Designing a minibinder against a Rhodobacterales polyketide cyclase family protein

This site mixes two kinds of chemistry. A helix exposes isoleucine, valine and leucine, while threonine, serine, glutamine and arginine lie among and around them. Covering a nonpolar side chain is generally favorable, but covering a polar one can cost it its hydrogen bonds to water, and a binder here meets both at once.

The target is a polyketide cyclase / dehydrase and lipid transport protein from Rhodobacterales: MNFTGKEDIEKPIDEVFAAVTDHESFEKQVLRRGYEISRTDALAAPGVGMAWKMRFPIRGQMRDLTARVATYERPEVVALDITIGGLDAVVKIDLIELSKMRTRMSLDIELMPRTITARVLVQSLRLRRASLTQGLRRRMADFALQVEGRAAPTA

The starting design is a three-helix minibinder of 65 residues: PNLEGMTKREKIAYHVRELLAGNAGTREGLKLMRELLEAVRDDETTDDDREEYDVFKQVIEELLQ

The predicted pose of the binder on its target:
């Protein structure tokens, strides 16, 4: 099962890639919400093998999540391998330079359930595919505005 | 609770109850989850998958009693 979205951003591809890969900003946001996040790799610079362990609530239940950078091809591609319980996911972001000041960002989220419990969860998500896809597009649009230096991030 | 003292079957039941509590707070929701569980029955390929299916079904039926 996959979800996709595309967003055009009025910024150079290198600036968009820097924003997409700004892990320090992401880590700070997680900590501000009172959740747990830590690095689990020892890399001195961003790249393949960079990894995190997170713990956060989903519907009142604490969940452990791990993430690892699987692809890191500046300025065009970054991908993460994610695991939460019996569910694996791949998040891939592709950037295409449309012009010196315009970048197309494509996002692909693939869900790969490994356990029966995760397969049941994914089947329930299929029933809400359109709603989940629309939410994804909204978050991508908000990110694009933030990168362009417009309104503050929305909730 | 502390999972370290649990058997494999008890750990499965704990995680199934957590999923159902977050996704199936009504009797209608539990019946839907039972239908979705049946839809993945043919995906069982290992003894571990069969055990997880059986535990999931058992927990749903207990909650529907």
């Amino acid at each position: 099962m996959n979800f996709t979205g595309k967003e055009d951003i009025e910024k150079p591809i290198d600036e968009v890639f820097a924003a997409v890969t700004d892990h320090e900003s992401f880590e700070k946001q997680v900590l501000r919400r009172g959740y747990e996040i830590s690095r689990t790799d020892a890399l001195a610079a961003p790249g393949v093998g960079m990894a995190w362990k997170m713990r956060f609530p989903i519907r009142g239940q604490m969940r452990d999540l791990t993430a690892r950078v699987a692809t890191y091809e500046r300025p065009e591609v970054v991908a993460l391998d994610i695991t939460i319980g019996g569910l694996d996911a791949v998040v891939k972001i592709d950037l295409i330079e449309l012009s010196k000041m315009r970048t197309r960002m494509s996002l692909d989220i693939e869900l790969m359930p490994r356990t029966i419990t995760a397969r049941v969860l994914v089947q329930s998500l299929r029933l809400r595919r359109a709603s989940l896809t629309q939410g994804l597009r909204r978050r991508m649009a908000d990110f694009a505005l933030q990168v362009e230096g417009r309104a503050a991030p929305t909730a | 609770p502390n999972l370290e003292g649990m058997t494999k079957r008890e750990k499965i039941a704990y995680h199934v109850r957590e999923l159902l509590a977050g996704n199936a707070g009504t009797r209608e929701g539990l019946k839907l989850m039972r239908e979705l569980l049946e839809a993945v029955r043919d995906d069982e390929t290992t003894d571990d998958d069969r055990e997880e299916y059986d535990v999931f079904k058992q927990v749903i039926e207990e909650l529907l009693q």

Every structure and outcome here reflects a computational model's view of the interface, and none is a laboratory measurement. Each variant is compared with its parent, the best design so far. Target residues are identified as such, and all others belong to the binder.

1. L36Q+L37V is predicted to be damaging. In the parent, these helix 2 leucines lie against the target helix, L36 on target Q123 and S124 and L37 on target V120. The variant cannot be placed reliably on the target. Shortening residue 37 may uncover the target valine, but the effects of the two mutations cannot be separated.

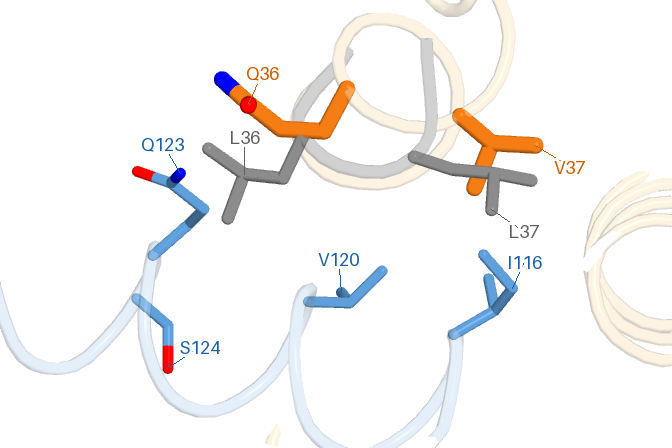
L36Q+L37V is laid onto the parent's pose, with old side chains gray, new ones orange, and target I116, V120, Q123 and S124 blue. The close-ups each come from a single predicted structure, whose polar contacts are dashed; some don't hold up in repeat predictions, and the text doesn't count them.

2. Y53W comes out behind in the prediction. Y53, on helix 3, only grazes target I116, and with tryptophan there the model finds no convincing arrangement of the complex. So faint an original contact does not explain the loss.

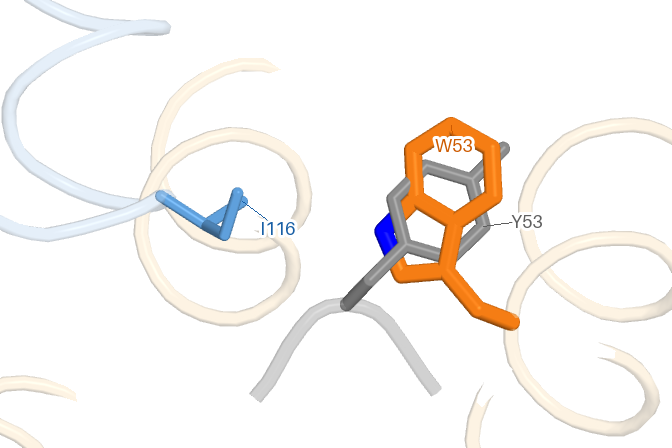
Y53W is overlaid on the parent's pose beside target I116.

3. F56Y is a predicted loss. The F56 ring, on helix 3, rests against target T117 and V120, whereas the variant's placement is uncertain. Tyrosine adds only a hydroxyl, which suggests that this spot has little room for a polar group or cannot compensate for burying one.

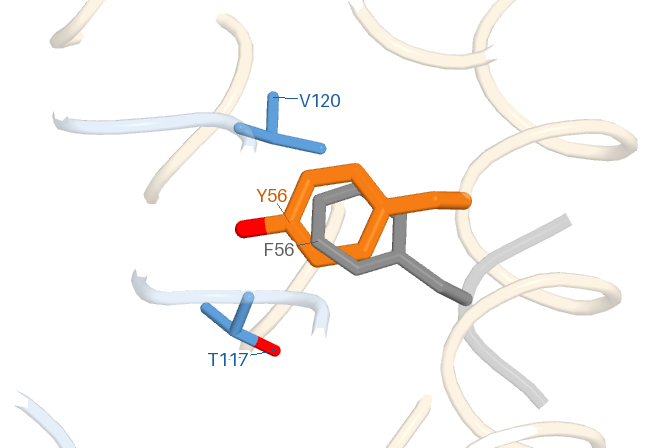
F56Y is shown with target T117 and V120.

4. E18D+L36G is predicted to be damaging. E18, on helix 1, touches target Q61 and forms a salt bridge with target R63, while L36 covers target Q123 and S124. No dependable complex emerges for the variant. Aspartate has a shorter reach, and glycine removes a side chain and tends to loosen helices, so either could be responsible.

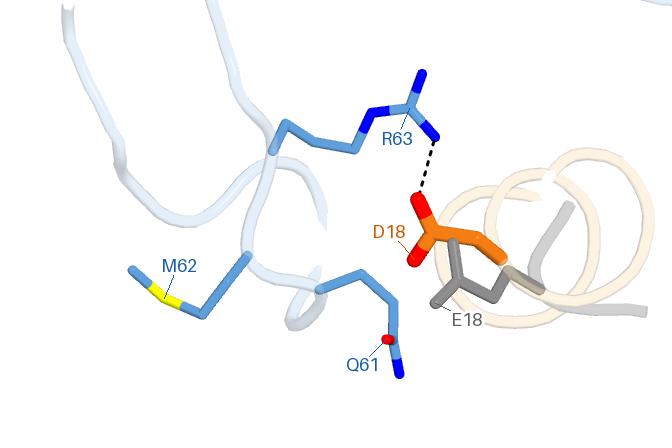
E18D is shown near target Q61, M62 and R63.

5. E52S falls behind the parent in the prediction. E52, on helix 3, lies against target T115 and I116 and hydrogen bonds to the backbone of target I116 and T117, as well as to that threonine's side chain. A carboxylate suits the exposed backbone NH groups where a helix begins. Serine is probably too short to substitute, and the variant has no well-defined position.

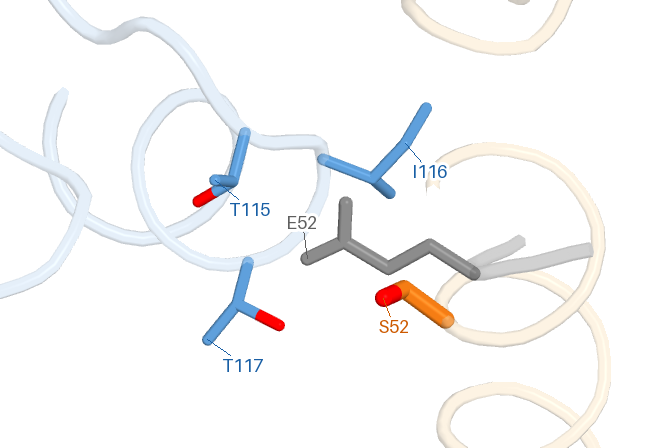
E52S is shown with target T115, I116 and T117.

6. G22W+L37I gives a predicted loss. G22, on helix 1, just brushes target R59, and L37 meets target V120. With the variant's docking unresolved, the cause is open: tryptophan may crowd a place that held no side chain, or isoleucine's branch near the backbone may fit less well than leucine's shape.

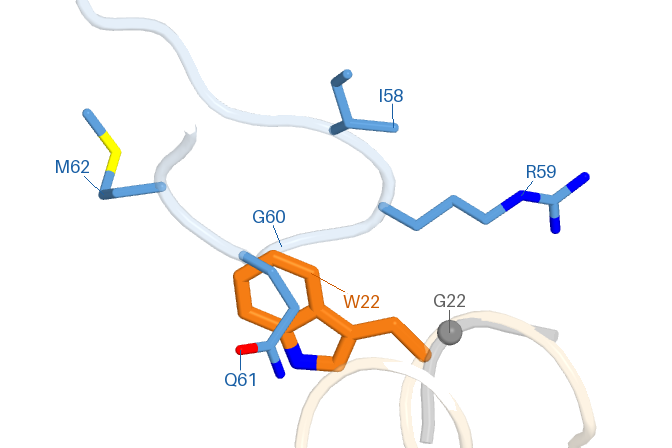
G22W is laid onto the parent's pose near target I58, R59, G60, Q61 and M62.

7. V16H is predicted to be damaging. V16, on helix 1, makes only marginal contact with target T117, and the variant yields no trustworthy placement. A larger, polar ring might disturb the binder's own packing, but the contacts do not settle the matter.

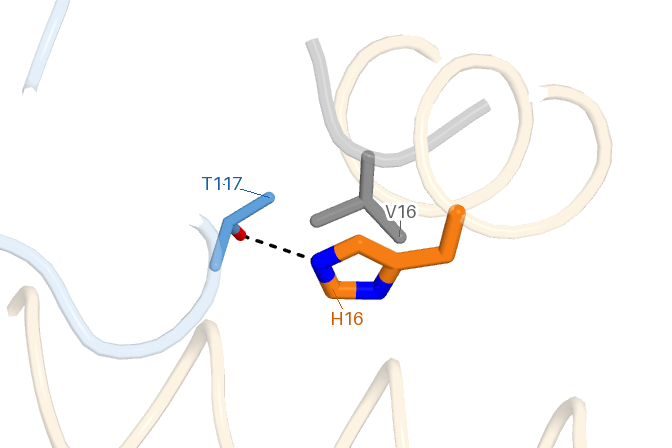
V16H is shown beside target T117.

8. L36N is predicted to be tolerated, and the parent stays. Asparagine keeps the contact with target Q123 and gives up target S124, while D43 gains a salt bridge with target R119. Asparagine resembles leucine in length and branching, so shape may matter more than hydrophobicity beside these polar target residues.

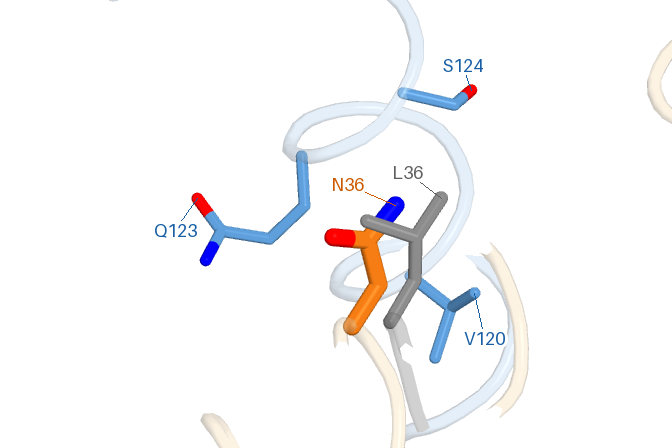
L36N is shown with target V120, Q123 and S124.

9. L19E+A39M comes out about level in the prediction and is not kept. L19, on helix 1, sits against target T117 and L121. Glutamate retains the latter contact and forms a salt bridge with target R63, but E18 loses its own bridge to that arginine, so the charge pairing seems merely to change hands. N23 gains a hydrogen bond to target R59. On helix 2, M39 skims target Q123, where alanine had no steady contact.

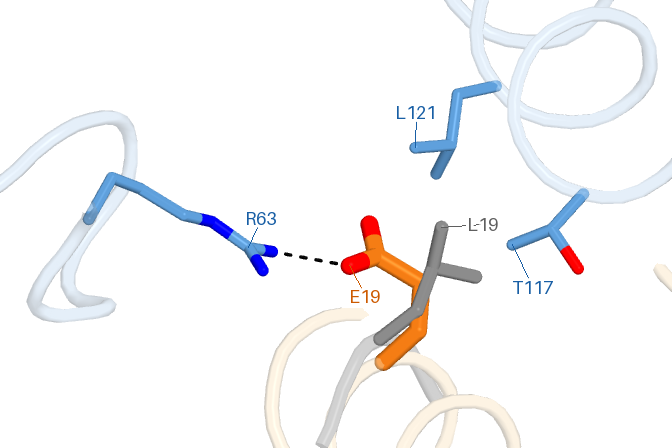
L19E is shown with target R63, T117 and L121.

10. Y53I is a predicted loss. The tyrosine's light touch on target I116 gives way to a complex that the model cannot define well. Isoleucine may support helix 3 or its neighbors less well, though the contacts offer no clear explanation.

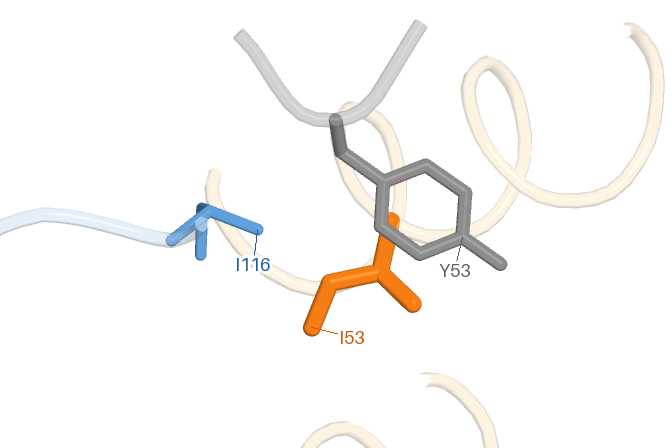
Y53I is shown beside target I116.

11. L19F is a large predicted gain and becomes the parent. Phenylalanine keeps leucine's contacts with target T117 and L121 and also reaches target V120. The broader ring probably covers this nonpolar patch more completely. Elsewhere, D49 gains a salt bridge with target R119 and E18 loses its bridge with target R63, which therefore appears dispensable.

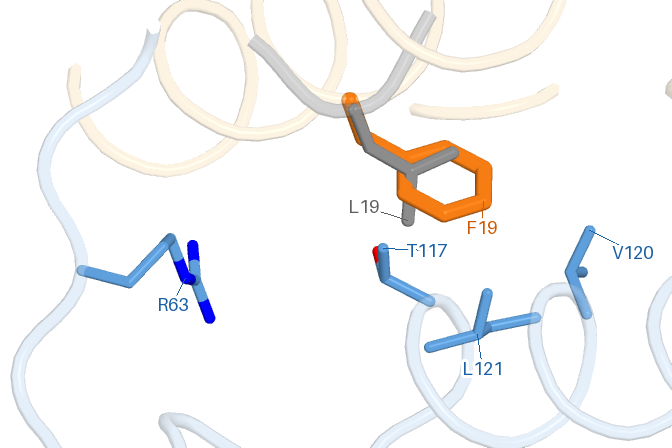
L19F is shown with target R63, T117, V120 and L121.

12. E52L is predicted to be severely damaging. Leucine could offer nonpolar contact to target T115 and I116, but its side chain cannot accept the hydrogen bonds that glutamate receives from target I116 and T117. Even with F19 present, the binder has no reliable placement, suggesting that extra packing nearby cannot replace this polar anchor.

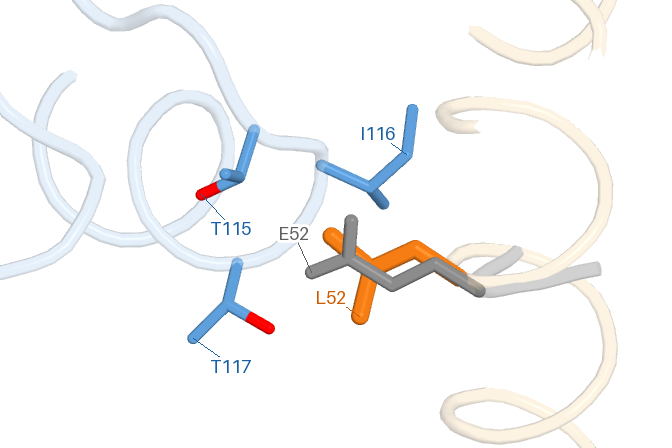
E52L is overlaid on the parent's pose at target T115, I116 and T117.

13. Y53W, now on the parent carrying F19, is predicted to be tolerated and is not carried forward. Y53 rests more fully on target I116 in this parent, and tryptophan does likewise. The same mutation is a loss in the starting design, so a better seated interface may accommodate a change that a marginal one cannot.

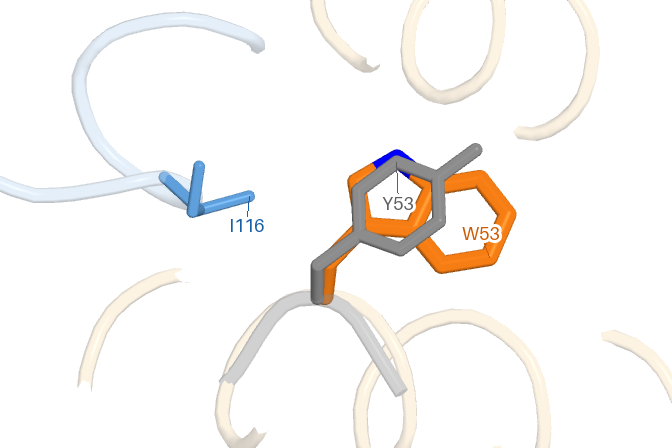
Y53W is shown next to target I116.

14. L36V comes out far behind in the prediction. Valine still meets target Q123 but trades target S124 for target V120. Since asparagine is tolerated here in the earlier parent, hydrophobicity alone seems a poor guide. Valine is shorter than both leucine and asparagine and branches closer to the backbone, which may spoil the fit or weaken helix 2.

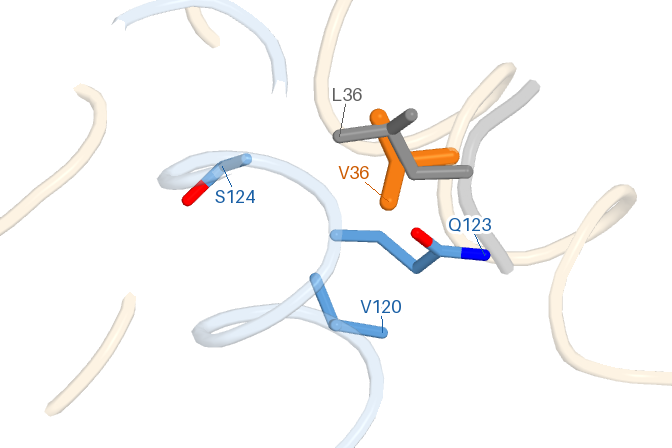
L36V is shown with target V120, Q123 and S124.

15. G22K+D49E is predicted to be damaging. K22 makes fuller contact with target R59 than glycine does, but brings a positive charge close to target R63. On helix 3, E49 preserves aspartate's contact with target I116 and its salt bridge with target R119. Repulsion or added bulk at position 22 is a plausible cause, although neither mutation is tested alone.

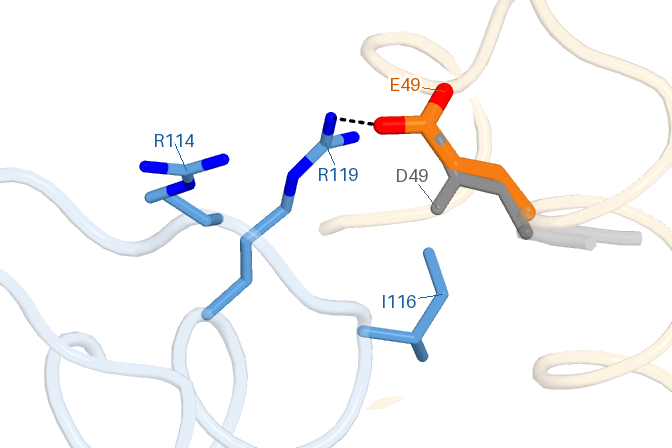
D49E is shown with target R114, I116 and R119.

16. M33Y+E44A is predicted to be advantageous, and both mutations pass into the parent. M33, on helix 2, scarcely reaches target V120 and S124, while tyrosine lies against both and hydrogen bonds to the serine. A ring bearing a hydroxyl seems well suited to this mixed surface. In the loop, A44 keeps a faint contact with target I116 and drops one with target R119. That arginine now forms its salt bridge with D43 instead of D49 and loses its backbone hydrogen bond with D43. The credit belongs to the mutations as a pair.

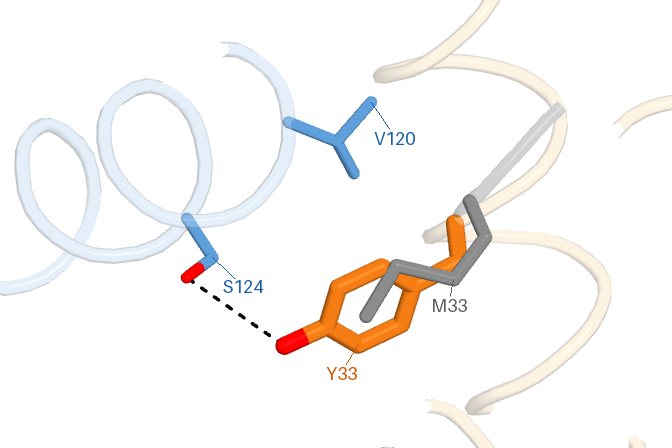
M33Y is shown with target V120 and S124.

17. E52Y is a large predicted loss. Tyrosine still hydrogen bonds to target T117, but the bonds to the target backbone and the contacts with target T115 and I116 disappear. Y53 also leaves target I116, and L36 loses a contact it has in this parent with target L127. A hydroxyl on a bulky ring evidently cannot reproduce the carboxylate's geometry.

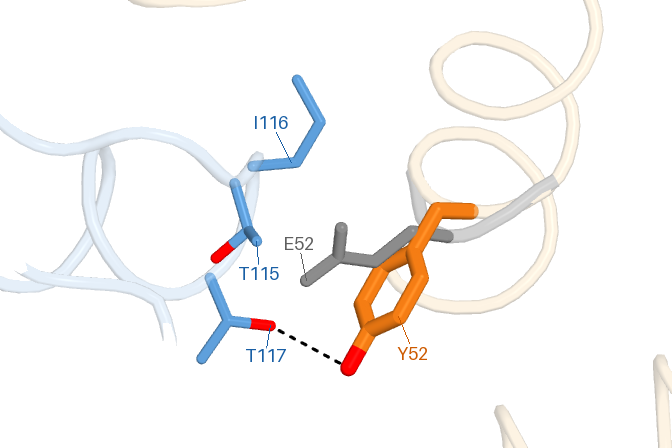
E52Y is shown with target T115, I116 and T117.

18. D43T comes out ahead in the prediction and becomes the parent. D43, at the end of helix 2, lies against target R119 and forms a salt bridge with it. Threonine stays in contact and replaces the bridge with side-chain and backbone hydrogen bonds, while D49 recovers its own bridge to the arginine. This division of labor may hold the arginine better, outweighing the contact that L36 loses with target L127.

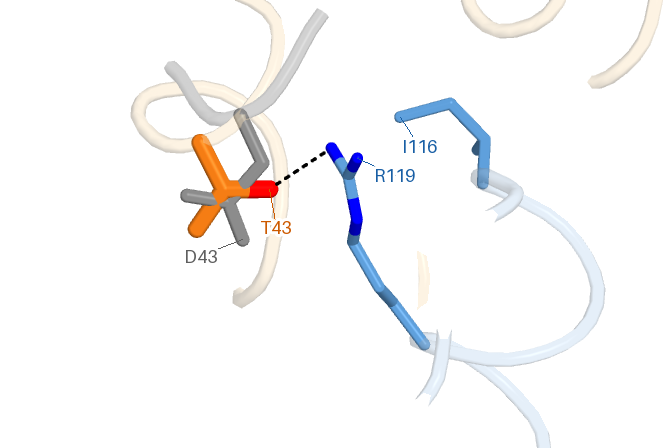
D43T is shown with target I116 and R119.

19. F56Q is predicted to be damaging, so the parent stands. Glutamine hydrogen bonds to target T117 but gives up the ring's packing against target T117 and V120. N23 gains a hydrogen bond to target Q61 and L36 reaches target V120, while L32, Y33 and E52 lose packing against target L127, S124 and T115, respectively. As with F56Y, polarity seems a poor exchange for a plain nonpolar ring.

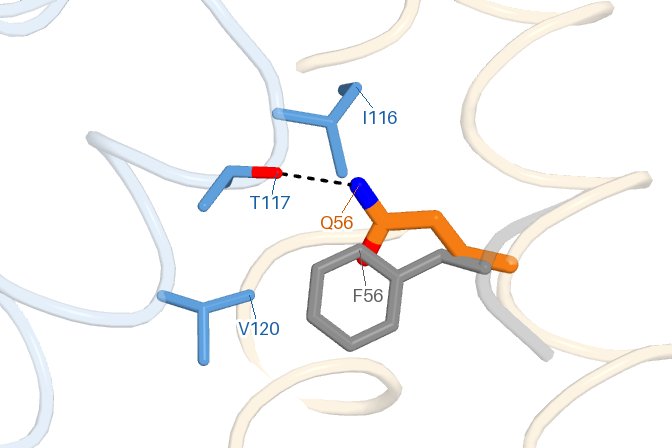
F56Q is shown with target I116, T117 and V120.

The best design overall is variant 18, which carries L19F+M33Y+D43T+E44A, has a confidently modelled interface and comes out far ahead of the start in the prediction: PNLEGMTKREKIAYHVREFLAGNAGTREGLKLYRELLEAVRDTATTDDDREEYDVFKQVIEELLQ

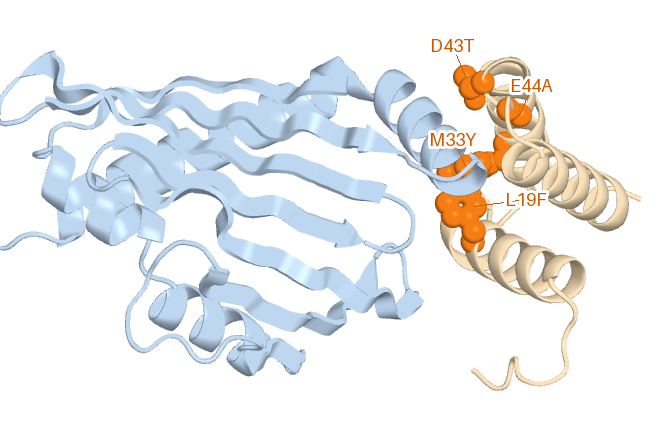
The final complex shows the target in pale blue and the binder in pale orange, with side chains that differ from the start as orange spheres.

The predictions favor a binder that covers the nonpolar face of the target helix with aromatic rings. F19 spans target T117, V120 and L121, and F56 joins it over target T117 and V120. Y33, introduced together with A44, reaches target V120 and S124. L37, L32 and Y53 extend the cover over target V120, L127 and I116, respectively, and V40 meets target R119 and Q123. Position 36, beside target Q123 and S124, appears to want leucine's shape more than its hydrophobicity.

Among polar contacts, the predictions most clearly favor glutamate at 52, bonded to the start of the target helix. Target R119 is best served by threonine at 43 with aspartate at 49, and N23 offers a hydrogen bond to target R59. The predictions argue against serine, leucine or tyrosine at 52, polar groups at 56, valine at 36, isoleucine at 53 and histidine at 16. Bulk or positive charge at 22 also looks best avoided, although that evidence comes only from paired mutations.